A nanobody against trafficking protein particle complex subunit 2-like protein

This site on trafficking protein particle complex subunit 2-like protein poses a problem of mixed chemistry. Nonpolar and aromatic side chains lie close to acidic and basic ones, on a surface assembled from loops, strands and helices. A binder has to cover the nonpolar parts without leaving nearby charges buried and unpaired. All structures and outcomes described here come from computer models, and none has been checked by experiment.

Target sequence: MAVCIAVIAKENYPLYIRSTPTESELKFHYMVHTSLDVVDEKISAMGKALVDQRELYLGLLYPTEDYKVYGYVTNSKVKFVMVVDSSNTALRDNEIRSMFRKLHNSYTDVMCNPFYNPGDRIQSRAFDTMVTSMMIQVC

Starting nanobody: QVQLQESGGGLVQAGGSLRLSCVASGRPLSDLMNVWFRQAPGKERKFVAAIYLEDTYYAESVKGRFTISRDNAKNTVHLQMNSLKPEDTAVYYCHSDKLTSYDGYWGKGTQVTVSS

The predicted pose of the binder on its target:
């Protein structure tokens, strides 16, 4: 169960962001924004051809006392960021990875809409429903 | 209902400057993510700049030349465009939505033409 899910354009502005509590929305926006420097650093520092791999999962970007922040980058340099409560021991690395694959598939469905221009804000009810399922209950 | 109106476009020589404005009615822009897009003839619409809360974002092609800002008292978002190039020629659109919302609002656009 994620407490925040974000889809970030290659230019680092948010295409979509959802968080659970209203009070936490600003905190999670800040955490997501800060994580993008870590994403860029991790891609550069690894020296790996992540674009050549089928799975673009970055893993844990950084932990805090209360949260863990995970990352994923697509070949088009769209980034996914997921924030998980640190107390949630039920979500293991394989489950986080699977959640990112579902998110990537749903994003691909948004991209298949001929009226969606890449770089637009995501305004898809189906996409929002899938994100809700990741935030409220274990899939 | 939010309505957006762009202004400030026109014809300018390369190296010149323009300042675009997007005035909103219906709700405060300070609650929204505000984005400038542009579309050149025969091309897809492209991201230019965005502002949300205190954070600003820019396309690589405009970094250092364009500055986005928001005037909350006038409910207006501005795009200051300096060192303009012919490739900046496009219709510029203002877009606003809630960061976590399904709904977004578009202006009608303002033409910017940069002659060489």
């Amino acid at each position: 169960m994620a407490v925040c899910i974000a889809v970030i354009a290659k230019e680092n502005y948010p295409l979509y962001i959802r968080s659970t509590p209203t009070e936490s929305e600003l905190k999670f926006h800040y955490m997501v924004h800060t994580s993008l420097d870590v994403v860029d650093e991790k891609i550069s520092a690894m020296g790996k051809a992540l674009v050549d791999q089928r799975e673009l999962y970055l893993g844990l970007l950084y932990p805090t006392e209360d949260y863990k922040v995970y990352g994923y980058v697509t070949n088009s340099k769209v980034k996914f960021v997921m924030v998980v409560d640190s107390s949630n021991t039920a979500l293991r690395d394989n489950e986080i990875r699977s959640m990112f694959r579902k998110l990537h598939n749903s994003y691909t469905d948004v991209m298949c809409n001929p009226f969606y221009n890449p770089g637009d804000r995501i305004q898809s009810r189906a996409f929002d429903t899938m994100v809700t399922s990741m935030m409220i209950q274990v899939c | 209902q939010v309505q957006l109106q762009e202004s400030g476009g026109g014809l300018v020589q390369a190296g010149g400057s323009l300042r675009l404005s997007c005035v909103a009615s219906g709700r405060p822009l300070s609650d929204l993510m505000n984005v400038w897009f542009r579309q050149a003839p025969g091309k897809e619409r492209k991201f230019v700049a965005a502002i949300y809360l205190e954070d600003t974002y820019y396309a690589e092609s405009v970094k250092g030349r364009f500055t986005i800002s928001r005037d909350n008292a006038k409910n207006t978002v501005h795009l200051q465009m300096n060192s303009l190039k012919p490739e900046d020629t496009a219709v510029y659109y203002c877009h606003s939505d809630k960061l976590t919302s399904y709904d977004g609002y578009w202006g009608k656009g303002t033409q910017v033409t940069v002659s060489s």

Numbering runs sequentially along each chain and follows no antibody scheme. In the starting design, the binder's CDR2 faces a target helix bearing Leu26, His29 and His33, while its CDR3 runs past the target's Pro14, Ile17 and Arg121. Met33 of CDR1 and framework Phe47 meet the target's Tyr13, and framework Arg45 forms a salt bridge with the target's Asp120. This design is the first lead, and each candidate is made from and compared with the current lead, the best design so far.

Candidate 1. With Y52R in CDR2 and L99E in CDR3, computed binding goes down sharply. In the lead, the binder's Tyr52 rests against the target's His29, while Leu99 covers the target's Pro14 and Ile17 and hydrogen-bonds to Arg121 through its backbone. The candidate has no reliable pose, so its contacts are unknown. Both substitutions put a charge where an uncharged side chain was packed, and a carboxylate beside proline and isoleucine is plausibly costly to strip of water.

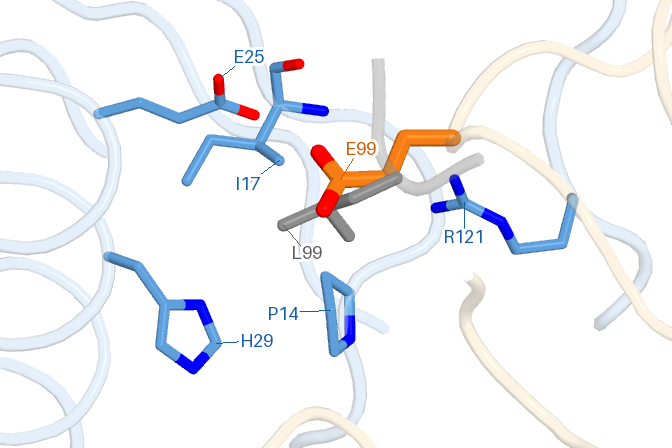
L99E overlaid on the earlier pose near the target's Pro14, Ile17 and Arg121, with the old side chain gray, the new one orange and target residues blue. Each close-up shows one of several predicted models, with close polar atoms joined by dashes; only those that persist from model to model count as bonds in the text.

Candidate 2. The CDR3 pair D97S and K98G is expected to reduce affinity greatly. The binder's Asp97 forms a salt bridge with the target's Arg121, and the backbone of Lys98 hydrogen-bonds to the same residue. Serine gives up the charge and glycine may loosen the loop, but the model cannot place this candidate with confidence, and either change could be responsible.

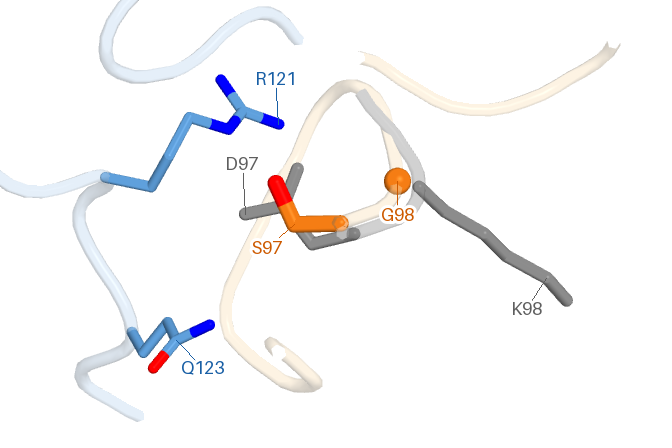
D97S and K98G overlaid on the earlier pose, beside the target's Arg121 and Gln123.

Candidate 3. M33L in CDR1 and K98D in CDR3 make predicted binding weaker. The binder's Met33 lies among the target's Tyr13, Pro14 and Arg121, where branched leucine might fit less easily than flexible methionine. Lys98 bonds through its backbone, which aspartate could in principle also do. With no dependable pose, the cause stays open and the starting design remains the lead.

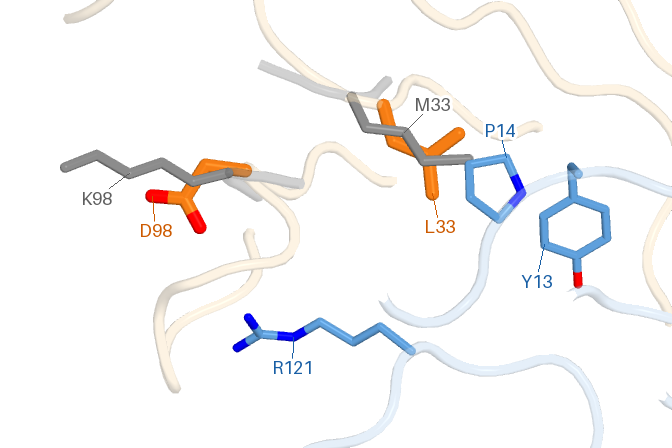
M33L and K98D with the target's Tyr13, Pro14 and Arg121.

Candidate 4. Combining D55L in CDR2 with L99F in CDR3 is expected to enhance affinity. The binder's Asp55 hydrogen-bonded to the target's His29 and touched His33, whereas Leu55 lies along His29, Tyr30 and His33. Phe99 keeps the leucine's contacts with Pro14 and Ile17 and extends to Tyr16 and His29. The binder's Tyr52 also gains a hydrogen bond to the target's Glu25. Broader nonpolar coverage seems to outweigh the loss of the Asp55 bond and of the backbone bonds from positions 98 and 99 to Arg121. Both substitutions are carried forward.

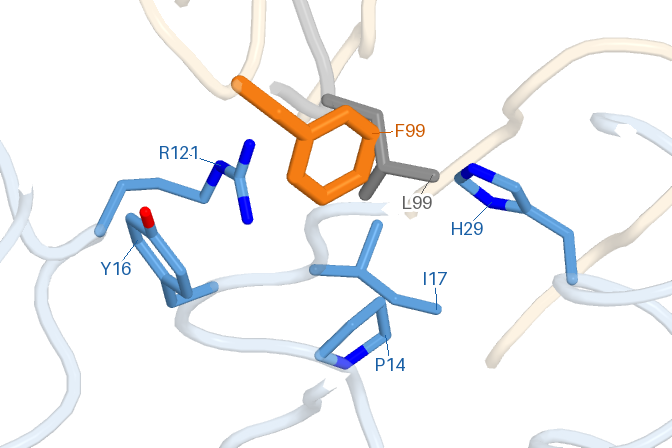
L99F among the target's Pro14, Tyr16, Ile17, His29 and Arg121.

Candidate 5. After H95E and S101T, both in CDR3, predicted binding is much weaker. The binder's His95 sits against the target's Arg121, and Ser101 only grazes Gln123. A glutamate near arginine looks attractive, yet no trustworthy pose emerges. It may repel the binder's own Asp97, or branched threonine may disturb the loop.

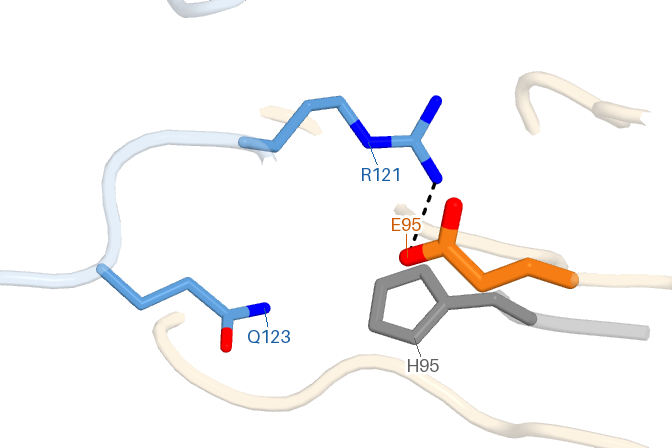
H95E near the target's Arg121 and Gln123.

Candidate 6. Y102F and G104R in CDR3 bring a large fall in computed binding. In the lead, the binder's Tyr102 lies against the target's Ser124, Arg125 and Asp128, and Gly104 just reaches Gln123. Phenylalanine removes a hydroxyl from polar surroundings, while arginine adds bulk and positive charge near the target's Arg121. Both are plausible liabilities, though the pose is too uncertain to confirm either.

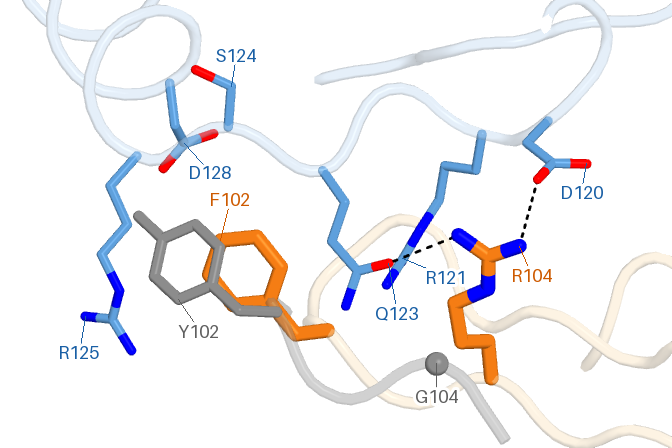
Y102F and G104R beside the target's Arg121, Gln123, Ser124, Arg125 and Asp128.

Candidate 7. Y57F in CDR2 with G104M in CDR3 is expected to reduce affinity. The binder's Phe57 retains contact with the target's Tyr13 and His33 but trades Pro14 for Asn12. Met104 settles against Arg121 and Gln123. Several hydrogen bonds appear, including backbone bonds from the binder's Phe99 and Ser101 to Arg121, while Met33 leaves Arg121, Leu55 leaves His29 and Tyr52 loses its bond to Glu25. These mixed shifts do not clearly explain the decline.

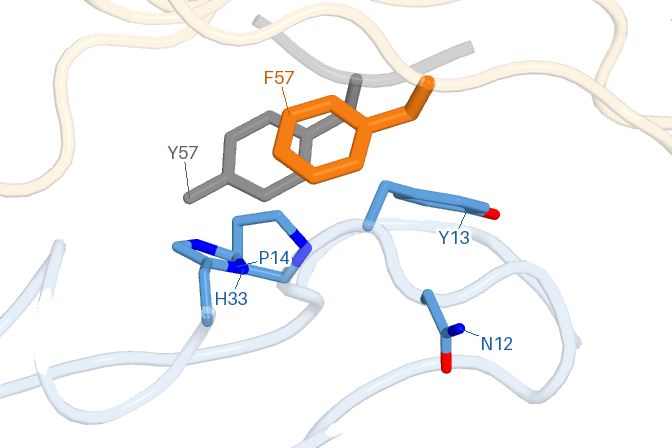
Y57F with the target's Asn12, Tyr13, Pro14 and His33.

Candidate 8. Computed binding drops steeply with Y57T in CDR2 and D97E in CDR3. The binder's Tyr57 spans the target's Tyr13, Pro14 and His33, a reach that threonine probably cannot match. Glutamate keeps the charge that Asp97 offers Arg121 but holds it one carbon farther out. The model finds no convincing arrangement, and candidate 4 stays the current lead.

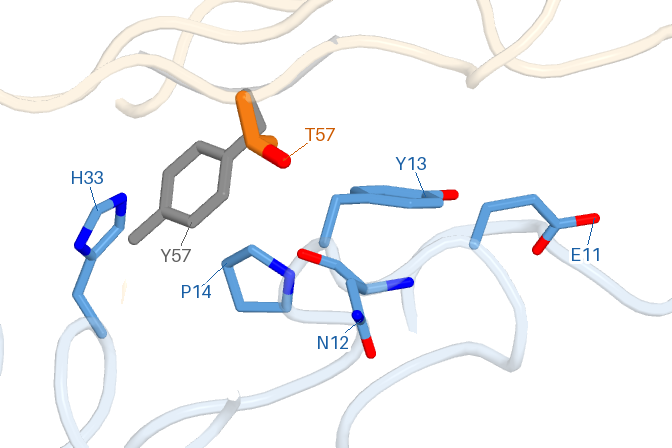
Y57T overlaid on the earlier pose, near the target's Tyr13, Pro14 and His33.

Candidate 9. With H95N, D97G and G104E in CDR3, computed binding goes up. All three reshape the surroundings of the target's Arg121. Asn95 makes a hydrogen bond where histidine only packed, Gly97 gives up the aspartate's salt bridge, and Glu104 forms a new one from a position that had hardly met the target. The backbone of the binder's Met33 now bonds to Arg121 as well, and Tyr52 reaches the target's Ile17 while releasing Glu25. Asp97 is thus dispensable in this setting, perhaps because the arginine has other partners. All three substitutions enter the lead, with their individual shares unknown.

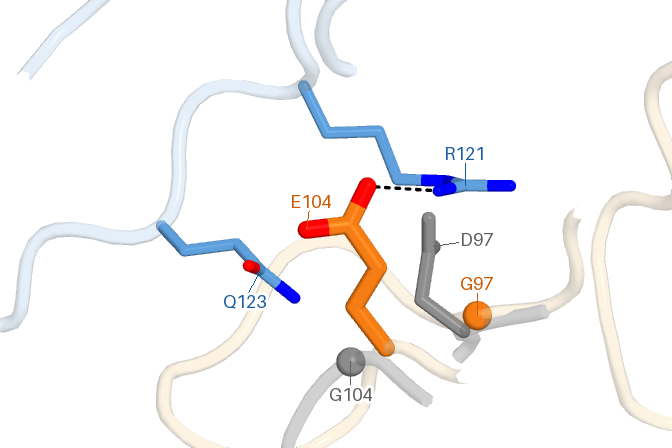
G104E and D97G beside the target's Arg121 and Gln123.

Candidate 10. Predicted binding is far weaker for L53Q in CDR2 plus F99G in CDR3. The binder's Leu53 touched the target's His29, and Gln53 meets Leu26 instead. Phe99 covered Pro14, Leu15, Tyr16, Ile17 and Arg121, whereas Gly99 offers only a bond between its backbone and that of Ile17. New contacts from the binder's Thr100 to Arg18 and from Glu104 to Gln123 do not compensate. Loss of the ring is the likeliest cause, although it is not tested alone.

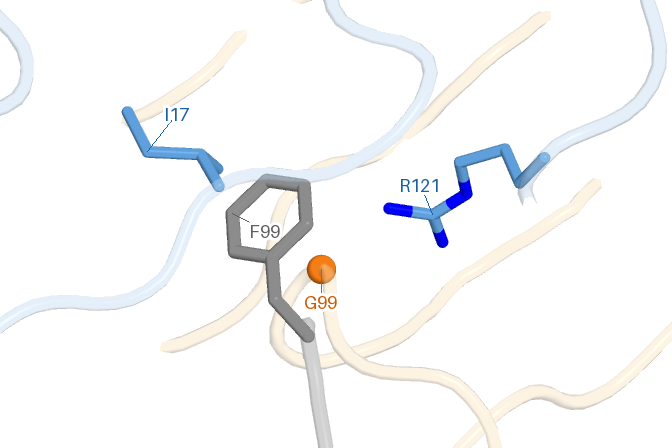
F99G near the target's Ile17 and Arg121, with the old binder overlaid on the new pose.

Candidate 11. L55S in CDR2, together with G97E and F99Y in CDR3, is expected to reduce affinity substantially, and leaves the pose unresolved. Serine lacks the surface that the binder's Leu55 lays along the target's His29, Tyr30 and His33. Glu97 introduces a second acid near Arg121, possibly crowding the binder's Glu104, and Tyr99 brings a hydroxyl to a largely nonpolar patch. Any of the three could contribute.

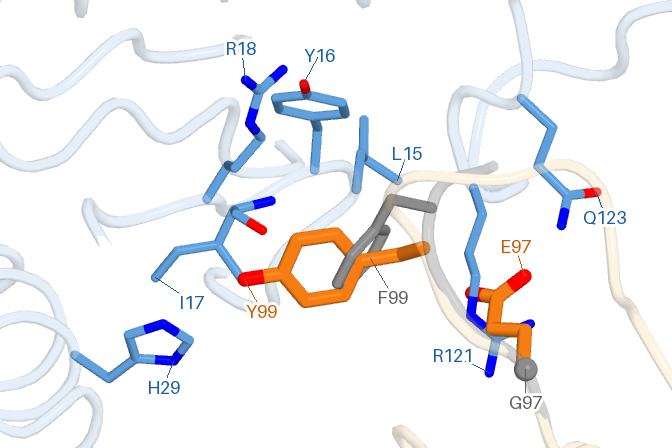
F99Y and G97E overlaid on the earlier pose, near the target's Leu15, Tyr16, Ile17, His29 and Arg121.

Candidate 12. S101G and E104G in CDR3 leave computed binding essentially unchanged. Binder position 101 skims the target's Gln123 before and after, but Gly104 forfeits the salt bridge to Arg121. The backbone bond to that arginine passes from the binder's Met33 to Lys98, and Tyr52 regains Glu25. The salt bridge therefore appears replaceable, so it should not be assumed to explain the gain in candidate 9, which remains the current lead.

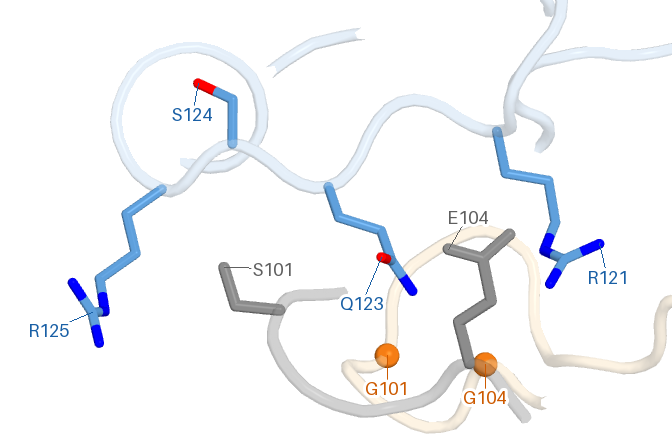
E104G and S101G beside the target's Arg121, Gln123, Ser124 and Arg125.

Candidate 13. Predicted binding is stronger with Y58F in CDR2 and K98D in CDR3, and both are kept. Binder position 58 only brushes the target's Glu11, and position 98 is similarly peripheral to Arg121, with either side chain. The gains come elsewhere: the binder's Tyr57 reaches the target's Leu36, and Tyr102 forms hydrogen bonds with Gln123 and the backbone of Ser124. An indirect adjustment of the loops is a possible reason. K98D also appeared in candidate 3, so that setback may reflect M33L or the different background.

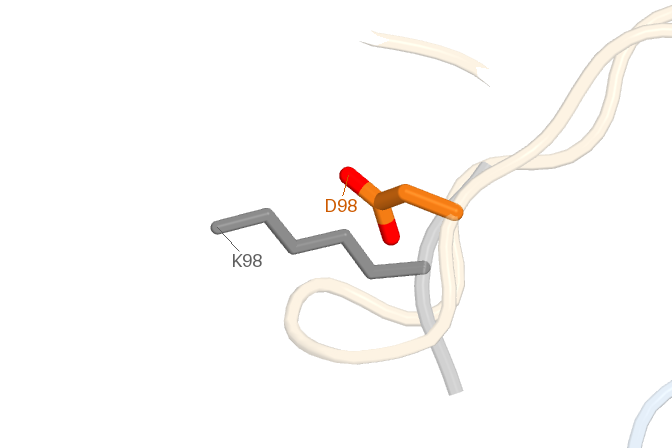
K98D, with no target residue close enough to be drawn.

Candidate 14. Reversing one of those changes with F58Y, alongside Y102V in CDR3, sends computed binding down. Binder position 58 remains marginal to the target's Glu11. Tyr102 had hydrogen bonds with the target's Gln123, Ser124 and Asp128, whereas Val102 retains only a slight touch on Gln123. The contacts point to the valine, short and nonpolar, although the reversal may also matter.

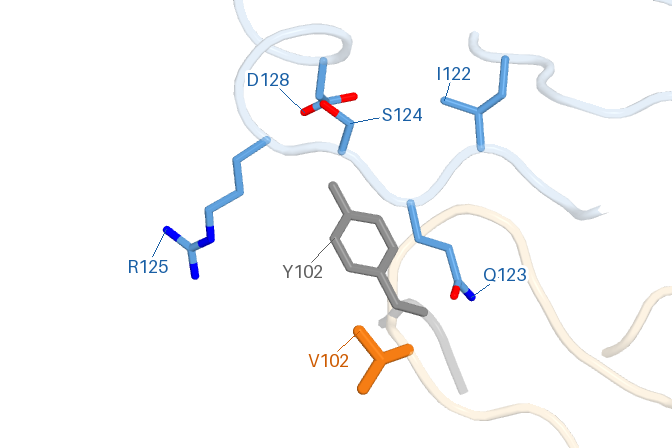
Y102V near the target's Gln123, Ser124 and Asp128.

Candidate 15. L53S in CDR2 and Y102H in CDR3 are expected to enhance affinity. The binder's Ser53 gives up the leucine's contact with the target's His29, while Tyr52 gains Leu26 and Phe99 returns to His29. His102 loses the hydrogen bonds to Gln123 and Ser124, but keeps one to Asp128 and nestles against Tyr16, Gln123 and Asp128. A compact polar ring seems to suit this spot, though the serine may share the credit. The pair joins the lead, even with the binder's Asp98 now near the like charge of the target's Glu25.

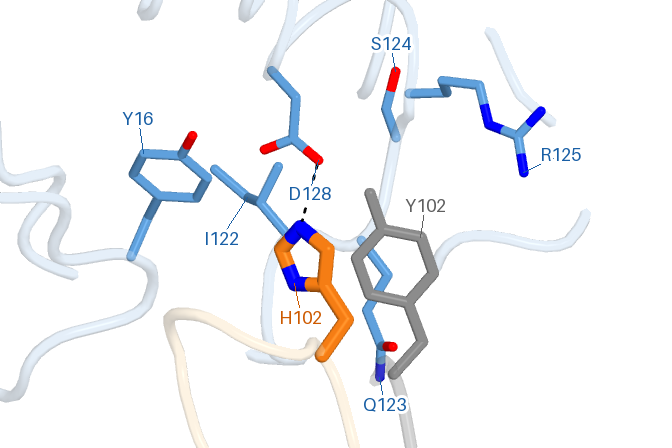
Y102H among the target's Tyr16, Gln123, Ser124 and Asp128.

Candidate 16. With E54D in CDR2 and T100N in CDR3, predicted binding holds about level. Each turns a glancing contact into a hydrogen bond, the binder's Asp54 with the target's Tyr30 and Asn100 with Glu25. Such bonds may do little more than replace those made with water. Neither substitution is kept.

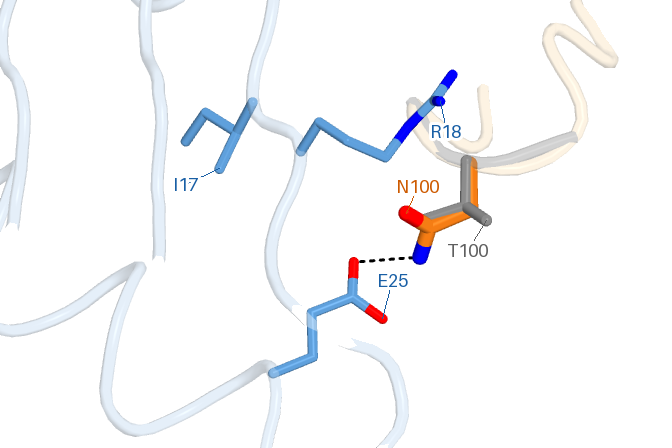
T100N near the target's Ile17, Arg18 and Glu25.

The best design overall is candidate 15, which carries L53S, D55L, Y58F, H95N, D97G, K98D, L99F, Y102H and G104E. Its predicted binding is far stronger than that of the start, and its interface is modelled with confidence.

Final nanobody: QVQLQESGGGLVQAGGSLRLSCVASGRPLSDLMNVWFRQAPGKERKFVAAIYSELTYFAESVKGRFTISRDNAKNTVHLQMNSLKPEDTAVYYCNSGDFTSHDEYWGKGTQVTVSS

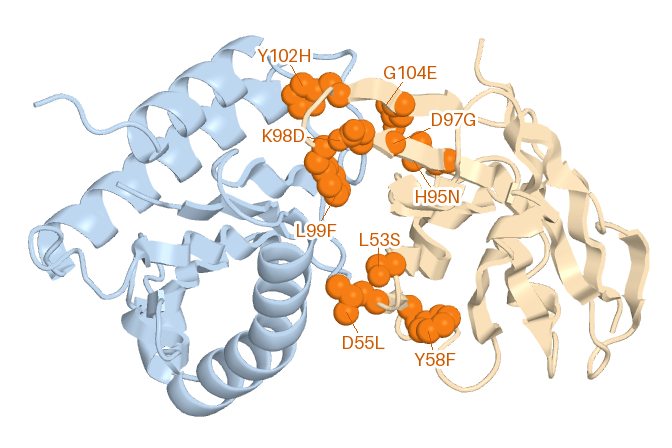
The final complex, with the target pale blue, the binder pale orange and side chains that differ from the start shown as orange spheres.

The predictions favor broad, uncharged packing at the center of this site. That means phenylalanine at binder position 99 over the target's Pro14 to Ile17, leucine at 55 along His29, Tyr30 and His33, and tyrosines at 52 and 57 against the helix, with Tyr57 also covering Tyr13 and Pro14. The binder's Met33, Phe47 and the salt bridge from Arg45 to the target's Asp120 persist in the final design.

Around the target's Arg121, the favored arrangement is Asn95, Gly97 and Glu104 on the binder, although the salt bridge appears optional. At binder position 102, the models prefer a ring that can hydrogen-bond to the target's Asp128. They argue against charges at 52 or 99, small side chains at 55, 57 or 99, glutamate at 97, purely nonpolar residues at 102 and arginine at 104, and they show no net reward for extra hydrogen bonds from 54 and 100. Because every candidate changes more than one residue, these preferences are inferences from combinations.